# Binding a polar surface on a FLYWCH-type domain

A surface rich in charges and exposed backbone is already well served by water, so a binder must replace the hydrogen bonds it displaces while covering what nonpolar area there is. This was the problem posed by a FLYWCH-type domain-containing protein from Tubulinosematidae. All structures and outcomes described here came from computation, and none from experiment.

The target sequence, possibly one domain of the protein: MKEELLKLYSLKNRELMVYDEYIYGFDKNNKHNRSWRCKIKGCKGRLYTDYEDKDVIKTVSHDHDPIPLEVAHIMIINKLRGLI

The starting binder, a 120-residue nanobody: QVQLQESGGGLVQAGGSLRLSCAASGSTSGLDRMGWYRQAPGKQRELVAAIYDDGRTKYANSVKGRFTISRDNAANTVYLQMNSLKPEDTAVYYCNVFQGISENDFRQYWGQGTQVTVSS

Here is the predicted structure of the unmutated complex.
């Protein structure tokens, strides 16, 4: 799980991606891949995936530690909503 | 555009070692993730190992402790040292490279593959 991509959804049904105990919101589709931005305000952390969201192409460092408690929280919410 | 050339495959007895190499040529600025996939007959292609431009690595569980990925950025070459080989490692091994063409956009390339056969 720690080094695996896990797609989740916000309460407003926006795509979220969990990777390496960080949480990313979907940013945009690029010409050849998808990009994601860290959900923590002000953080410059980024994640780039293929179009199928199965492979990590690259990450850009965060300015904070991993957030495993927040990850566990959103995972529980997604499970209760029947989304995972 | 990037061309990939694999080498180092072959036939080896179980318990033996092989070292795969993949050299990238052409327009090679911005190489980010480099890695190896394998595909055995009748099976899906699977990631074996990846190495990122900052040196981080990722391995399939089935090869951890036996395989080591490394890269030589000056030579645009990625290596896979395969030790303690098992018949289950028999497959075609494919080099795979992602190239950043902009800050947010990455093009993917594949090699033609090299056969690894591990006999008992």
């Amino acid at each position: 799980m720690k080094e695996e991509l896990l797609k989740l959804y916000s309460l407003k049904n926006r795509e979220l991606m969990v990777y390496d105990e960080y949480i990313y919101g979907f940013d945009k589709n690029n010409k050849h891949n998808r990009s994601w931005r860290c959900k923590i305000k002000g953080c410059k952390g980024r994640l780039y995936t293929d179009y199928e969201d199965k492979d990590v192409i690259k990450t850009v460092s965060h300015d904070h530690d991993p957030i495993p408690l927040e990850v566990a929280h959103i995972m529980i919410i997604n499970k209760l909503r029947g989304l995972i | 555009q990037v061309q990939l050339q694999e080498s180092g495959g072959g036939l080896v007895q179980a318990g033996g070692s092989l070292r795969l190499s993949c050299a990238a040529s052409g327009s090679t600025s911005g190489l980010d993730r480099m890695g190896w996939y394998r595909q055995a007959p009748g099976k899906q292609r699977e990631l074996v190992a990846a190495i990122y431009d900052d040196g981080r690595t990722k391995y399939a569980n089935s090869v951890k402790g036996r395989f080591t990925i490394s890269r030589d950025n000056a030579a645009n070459t990625v290596y896979l040292q395969m030790n303690s080989l098992k018949p289950e490692d028999t497959a075609v091994y494919y080099c795979n490279v992602f190239q950043g063409i902009s800050e947010n956009d990455f093009r993917q390339y594949w090699g033609q593959g090299t056969q690894v056969t591990v006999s008992s």

Positions run sequentially along each chain, without antibody numbering conventions. At the start, the binder's CDR1 and CDR2 loops lay along target D55 to T59, while CDR3 reached target N30 to N33, Y48, I57 and K58. In each round, a script mutated the parent sequence, meaning the best design so far, and the variant was compared with that parent.

## The strand edge and the Y48 patch

Round 1 changed R to Y at position 33 and F to W at position 106. Binder R33 had formed a salt bridge with target D55 and a hydrogen bond to the V56 backbone. Binder F106 had rested on target Y48, I57 and K58, its backbone bonded to N33. Predicted affinity was lower, and no reliable pose emerged. Either the lost charge or the larger ring could have been responsible.

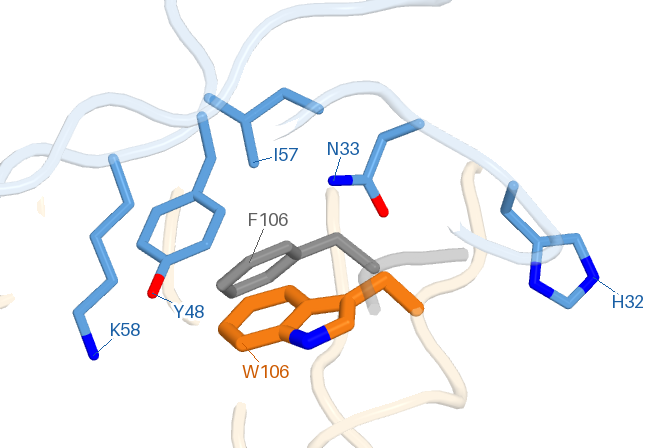
F to W at 106, overlaid on the earlier pose near target N33, Y48, I57 and K58, with the old side chain gray, the new one orange and target residues blue. These views use one predicted model apiece and draw its polar contacts as dashes; some don't hold up in repeat predictions, and the text doesn't count them.

Round 2 tried Y to V at position 52. The CDR2 tyrosine had hydrogen-bonded to the target's V56 backbone and lain against V56, I57 and K58. The variant was far inferior by the score and could not be placed with confidence. Valine is short and has no polar group, so it probably left the target backbone without a partner.

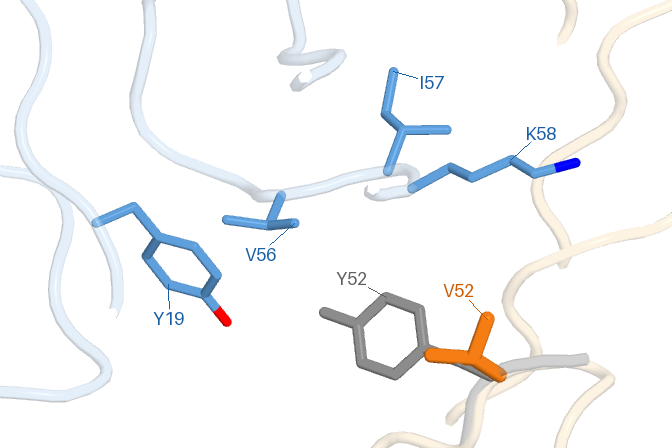
Y to V at 52, overlaid on the earlier pose beside target V56, I57 and K58.

Round 3 combined K to R at position 58 with N to D at position 104. Binder K58 had bonded to the backbone of target E3. Binder N104 had packed against and hydrogen-bonded to target Y48, with backbone bonds to N30 and N33. Predicted affinity was higher, and both mutations entered the parent sequence. D104 kept those contacts and added a salt bridge with target K28, while binder R58 only grazed target D55 and V56. Binder D53 lost its salt bridge with target K58. The new charge pair was a plausible source of the gain, though neither mutation was tested alone.

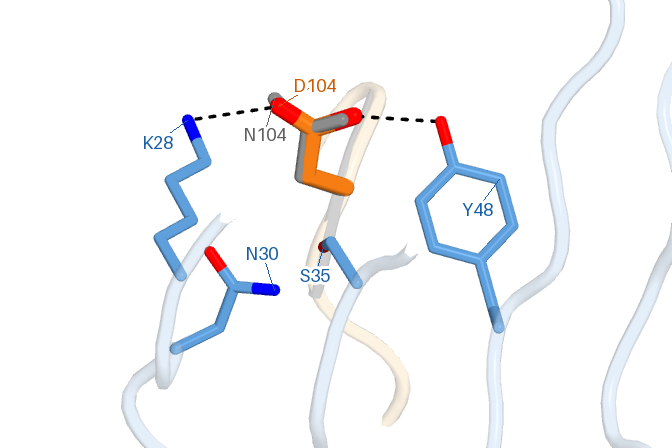
N to D at 104, with target K28, N30 and Y48.

Round 4 made Y to F at position 52 and D to E at position 105. Binder Y52 still bonded to the target's V56 backbone, and binder D105 nestled against target N30, K31 and H32, hydrogen-bonding to the histidine and its backbone. The pair gave much lower predicted affinity and no dependable pose. Even conservative changes can disturb hydrogen bonds: one removed a hydroxyl, and the other extended a carboxylate by one carbon.

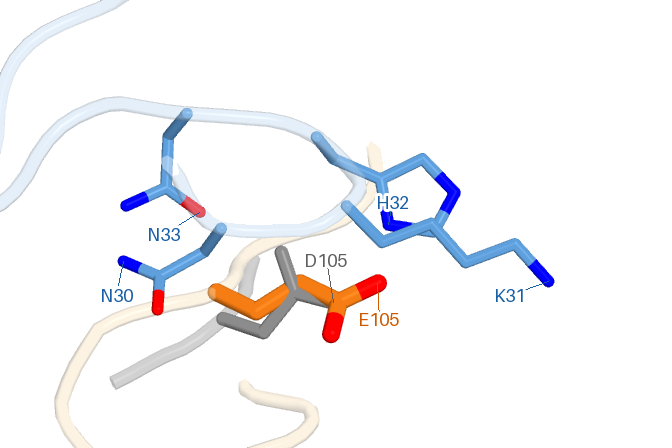
D to E at 105, overlaid on the earlier pose beside target N30 to N33.

Round 5 put Y to I at position 52, where the tyrosine touched target V56 and I57 and bonded to the V56 backbone. By the score this was far inferior, with the binding mode unresolved. Together with valine and phenylalanine, isoleucine suggested that nonpolar bulk could not replace a side chain able to hydrogen-bond.

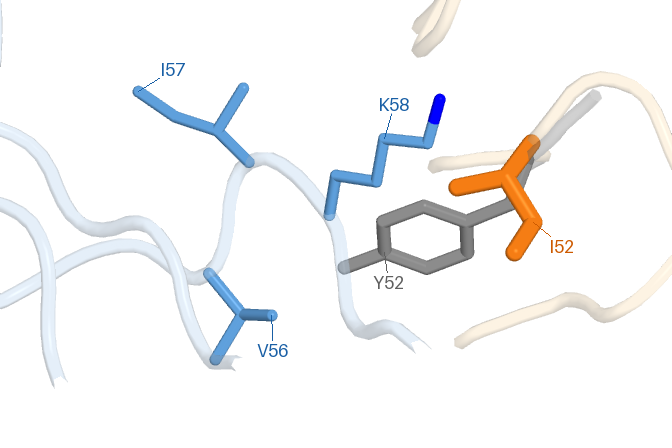
Y to I at 52, overlaid on the earlier pose near target V56, I57 and K58.

## Around target D55 and H32

Round 6 changed F to Y at position 98, a CDR3 ring that had packed against target I57. This mutation was superior by the score and was carried forward. Y98 retained I57 while also touching and hydrogen-bonding to target D55, although binder Y52 stopped packing against V56. The hydroxyl probably helped by giving a nearby carboxylate a partner without sacrificing the ring.

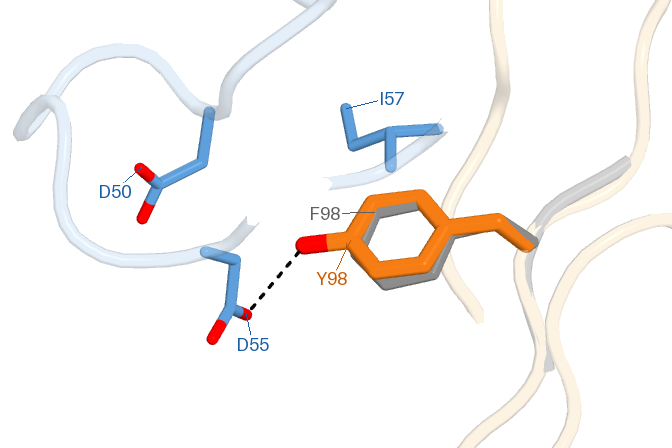
F to Y at 98, with target D50, D55 and I57.

Round 7 paired R to V at position 33 with S to A at position 102. Binder R33 still held target D55 and the V56 backbone, whereas S102 had no consistent target contact. Predicted affinity was far lower, and the model found no convincing complex. Suspicion fell on the arginine's loss, though serine might have shaped its own loop.

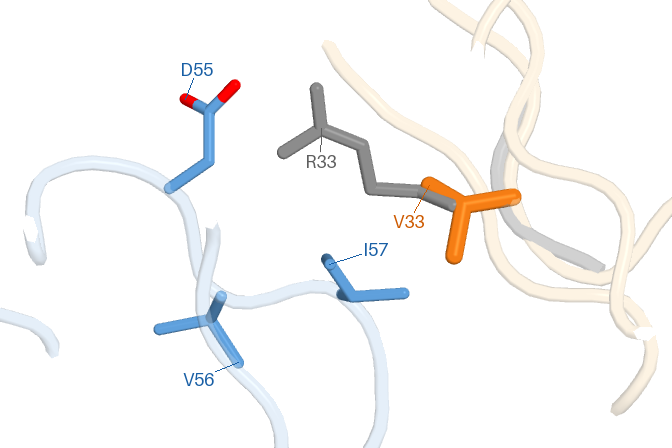
R to V at 33, overlaid on the earlier pose near target D55, V56 and I57.

Round 8 repeated R to V at position 33, removing the same contacts, alongside I to V at position 101, which had only brushed target H32. This variant too was far inferior by the score and lacked a trustworthy pose. The shared mutation was the likelier cause.

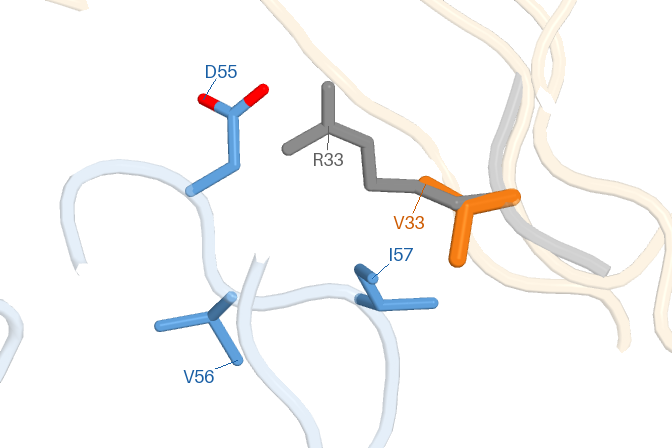
R to V at 33, superimposed on the earlier pose with target D55 to I57.

Round 9 introduced D to H at position 53 and D to W at position 104. Binder D53 no longer had a steady partner, but D104 engaged target K28, N30, N33 and Y48. Much lower predicted affinity followed, without a credible pose. Tryptophan could not form the salt bridge and may have crowded this polar site, although the histidine's share was unknown.

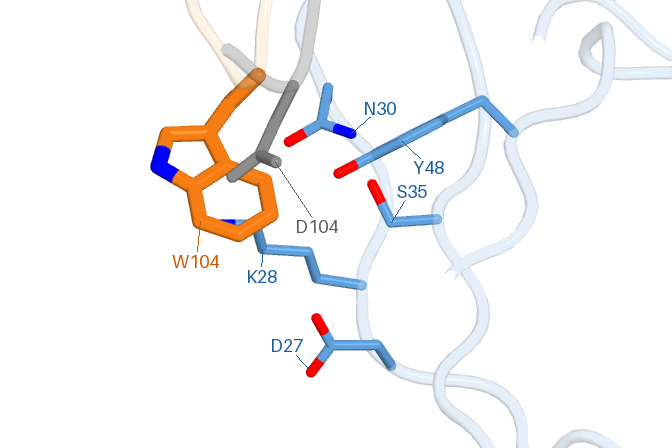
D to W at 104, overlaid on the earlier pose among target D27, K28, N30 and Y48.

Round 10 tested R to V at position 33 alone, giving up its bonds to target D55 and the V56 backbone. Predicted affinity was again far lower, and the placement was uncertain. This mutation was therefore enough to explain rounds 7 and 8. In this parent sequence, the pose seemed to depend on the arginine's polar contacts.

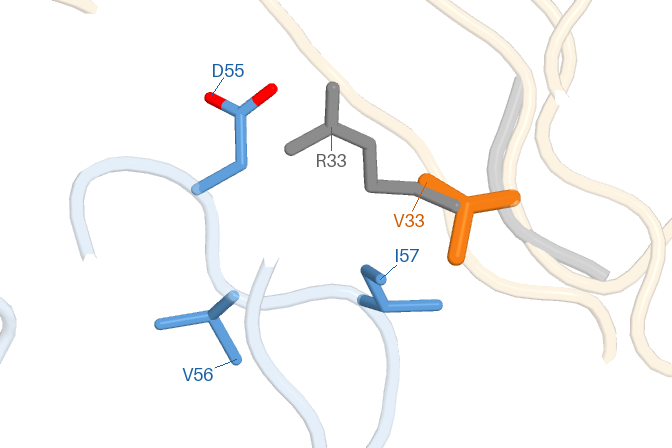
R to V at 33, laid onto the earlier pose beside target D55, V56 and I57.

Round 11 changed R to E at position 107 and Q to P at position 108. Binder R107 had leaned on target H32, and Q108 had made slight contact with target D55. The variant was superior by the score and became the parent sequence. Both new residues packed against H32. Binder Y37 now packed against target D55, but R33 lost its salt bridge to that aspartate and Y98 lost its hydrogen bond. The contacts did not clearly explain the gain. Proline may have stiffened CDR3, or glutamate may have suited the lysine-rich target.

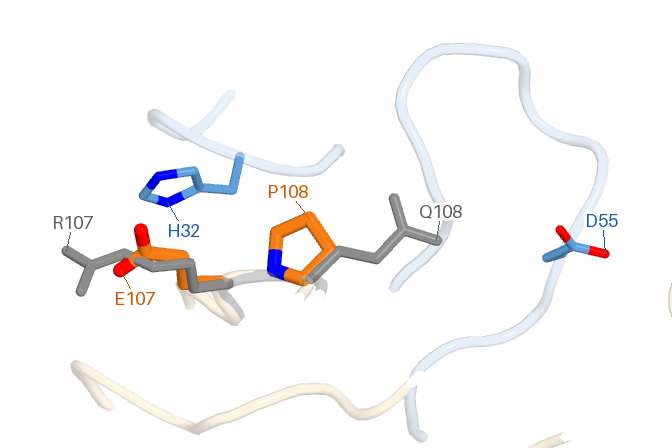
R to E at 107 and Q to P at 108, with target H32 and D55.

Round 12 made R to E at position 33 and Y to L at position 98. Binder R33 now bonded only to the target's V56 backbone, and Y98 rested on target I57. The result was far inferior by the score, with no settled pose. Glutamate may have been repelled by target D55, or leucine may have covered I57 less well than a ring.

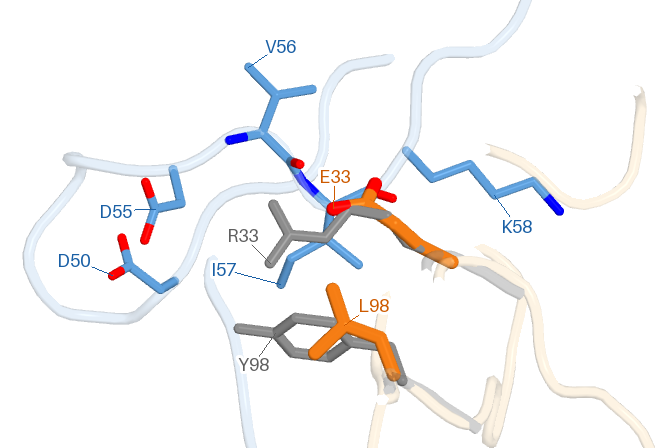
Y to L at 98 and R to E at 33, overlaid on the earlier pose near target D55 to K58.

## Along target V56 to S61

Round 13 combined Y to Q at position 52 with E to G at position 103. Binder Y52 had touched target V56 and I57 and bonded to the V56 backbone, while E103 had scarcely reached target Y48. Predicted affinity was essentially unchanged, so the parent sequence stayed. Q52 packed against target K58 and hydrogen-bonded to T59 and its backbone, and G103 remained marginal. Binder R58 took up the V56 backbone, R56 gained the T59 backbone, and D32 packed against target K58. Glutamine apparently supported an alternative network that the nonpolar replacements could not.

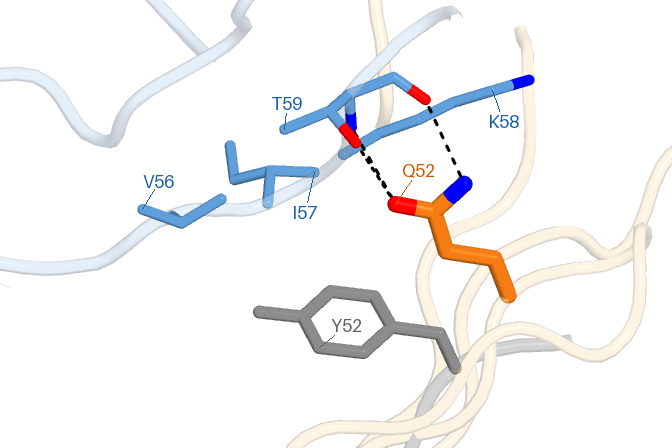
Y to Q at 52, with target V56 to T59.

Round 14 returned to R to V at position 33, where the arginine's remaining contact was the target's V56 backbone. The variant was about level by the score and was not kept. V33 packed against target K58. Binder Y52 also met that lysine and moved its hydrogen bond from the V56 backbone to that of T59, which binder R56 also reached. Binder Y37 lost its bond to target D55. The contrast with round 10 suggested that arginine had become dispensable once its salt bridge was gone.

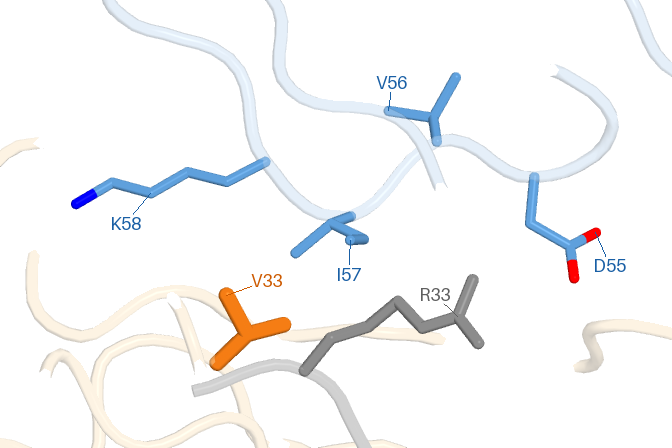
R to V at 33, with target D55 to K58.

Round 15 joined R to V at position 33 with Y to Q at position 52, replacing two residues that both bonded to the target's V56 backbone. Predicted affinity was higher, and both mutations were retained. V33 and Q52 packed against target K58, and Q52 bonded to the T59 backbone. Binder R56 gained bonds to that backbone and to target S61, binder R58 took over the V56 backbone, and binder Y37 let go of target D55. Since valine alone had been neutral, glutamine made the difference in its presence, perhaps by favoring the shift toward T59.

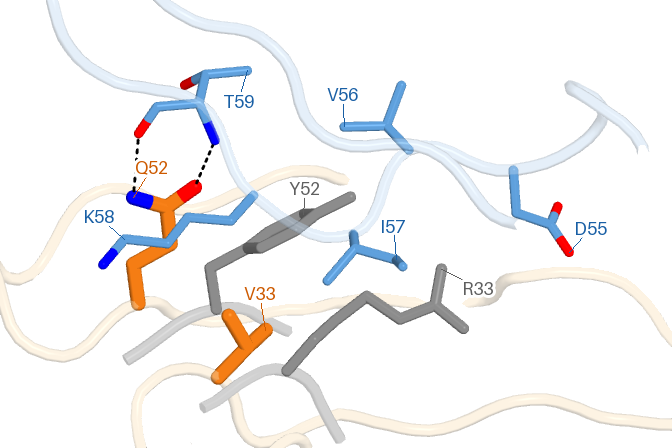
Y to Q at 52 and R to V at 33, with target D55 to T59.

Round 16 tried R to A at position 58 and I to F at position 101. Binder R58 now packed against target V56 and bonded to the V56 and I57 backbone, while I101 only skimmed target H32. The variant proved far inferior by the score, and no firm pose was found. Alanine probably left those backbone groups unpaired, though the added ring could also have interfered.

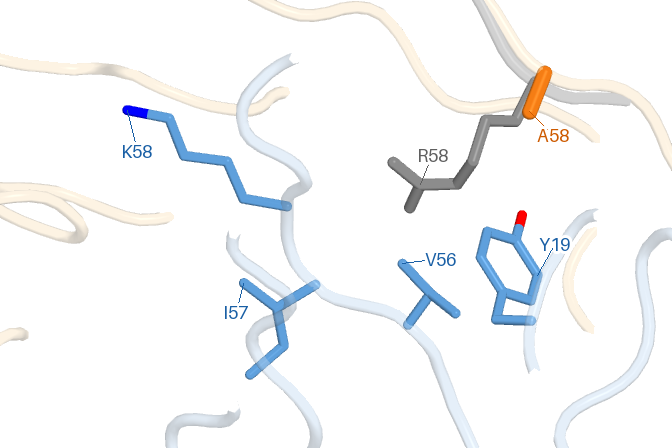
R to A at 58, overlaid on the earlier pose near target Y19, V56, I57 and K58.

Round 17 made Q to Y at position 52 and D to N at position 104, both reversions. Binder Q52 had engaged target K58 and the T59 backbone. Binder D104 had held target K28, N30, N33 and Y48, despite lying near the like charge of D27. Predicted affinity was much lower, with no reliable pose. Tyrosine beside V33 had been tolerated in round 14, which pointed toward the lost K28 salt bridge without isolating it.

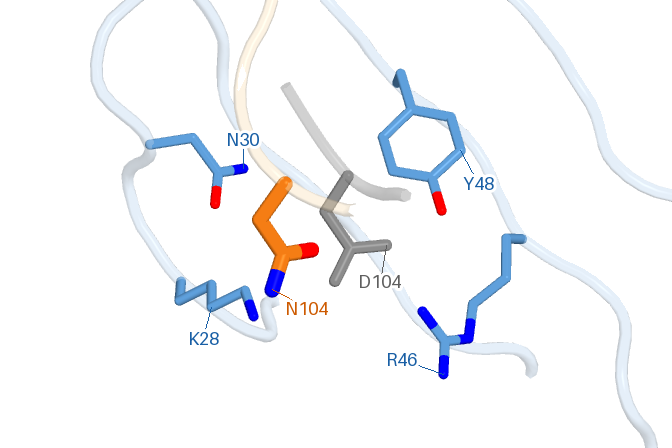
D to N at 104, overlaid on the earlier pose with target K28, N30, R46 and Y48.

## The whole interface

The best design came from round 15: QVQLQESGGGLVQAGGSLRLSCAASGSTSGLDVMGWYRQAPGKQRELVAAIQDDGRTRYANSVKGRFTISRDNAANTVYLQMNSLKPEDTAVYYCNVYQGISEDDFEPYWGQGTQVTVSS

It carried V33, Q52, R58, Y98, D104, E107 and P108, and its predicted affinity was far higher than the starting binder's. Its confidently modelled interface also included salt bridges from binder D32 to target K58 and from binder K64 to target E3.

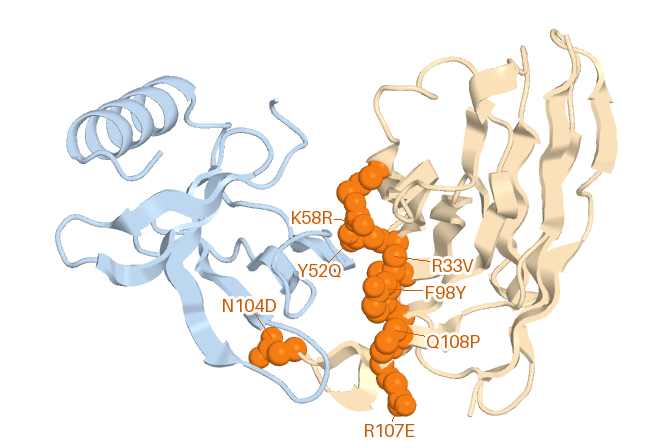
The final complex, with the target pale blue, the binder pale orange and side chains that differ from the start as orange spheres.

## What this target wants

Along target V56 to S61, the predictions favored side chains able to hydrogen-bond to exposed backbone: glutamine at binder position 52 and arginines at 56 and 58. Valine at 33 worked beside Q52, packing against target K58, but was tolerated only after the changes at 107 and 108.

In CDR3, the favored design placed aspartate at 104 against target K28 and Y48, and D105, E107 and P108 around target H32. Aromatic rings at 98 and 106 covered target I57, with tyrosine preferred to phenylalanine at 98. Most of these preferences rested on paired mutations or modelled contacts.

The predictions argued against purely nonpolar residues at 52 and against removing R33 while it still paired with target D55. With less certainty, since each came with a second mutation, they also disfavored tyrosine or glutamate at 33, alanine at 58, leucine at 98, loss of the charge at 104, and larger side chains at 105 or 106.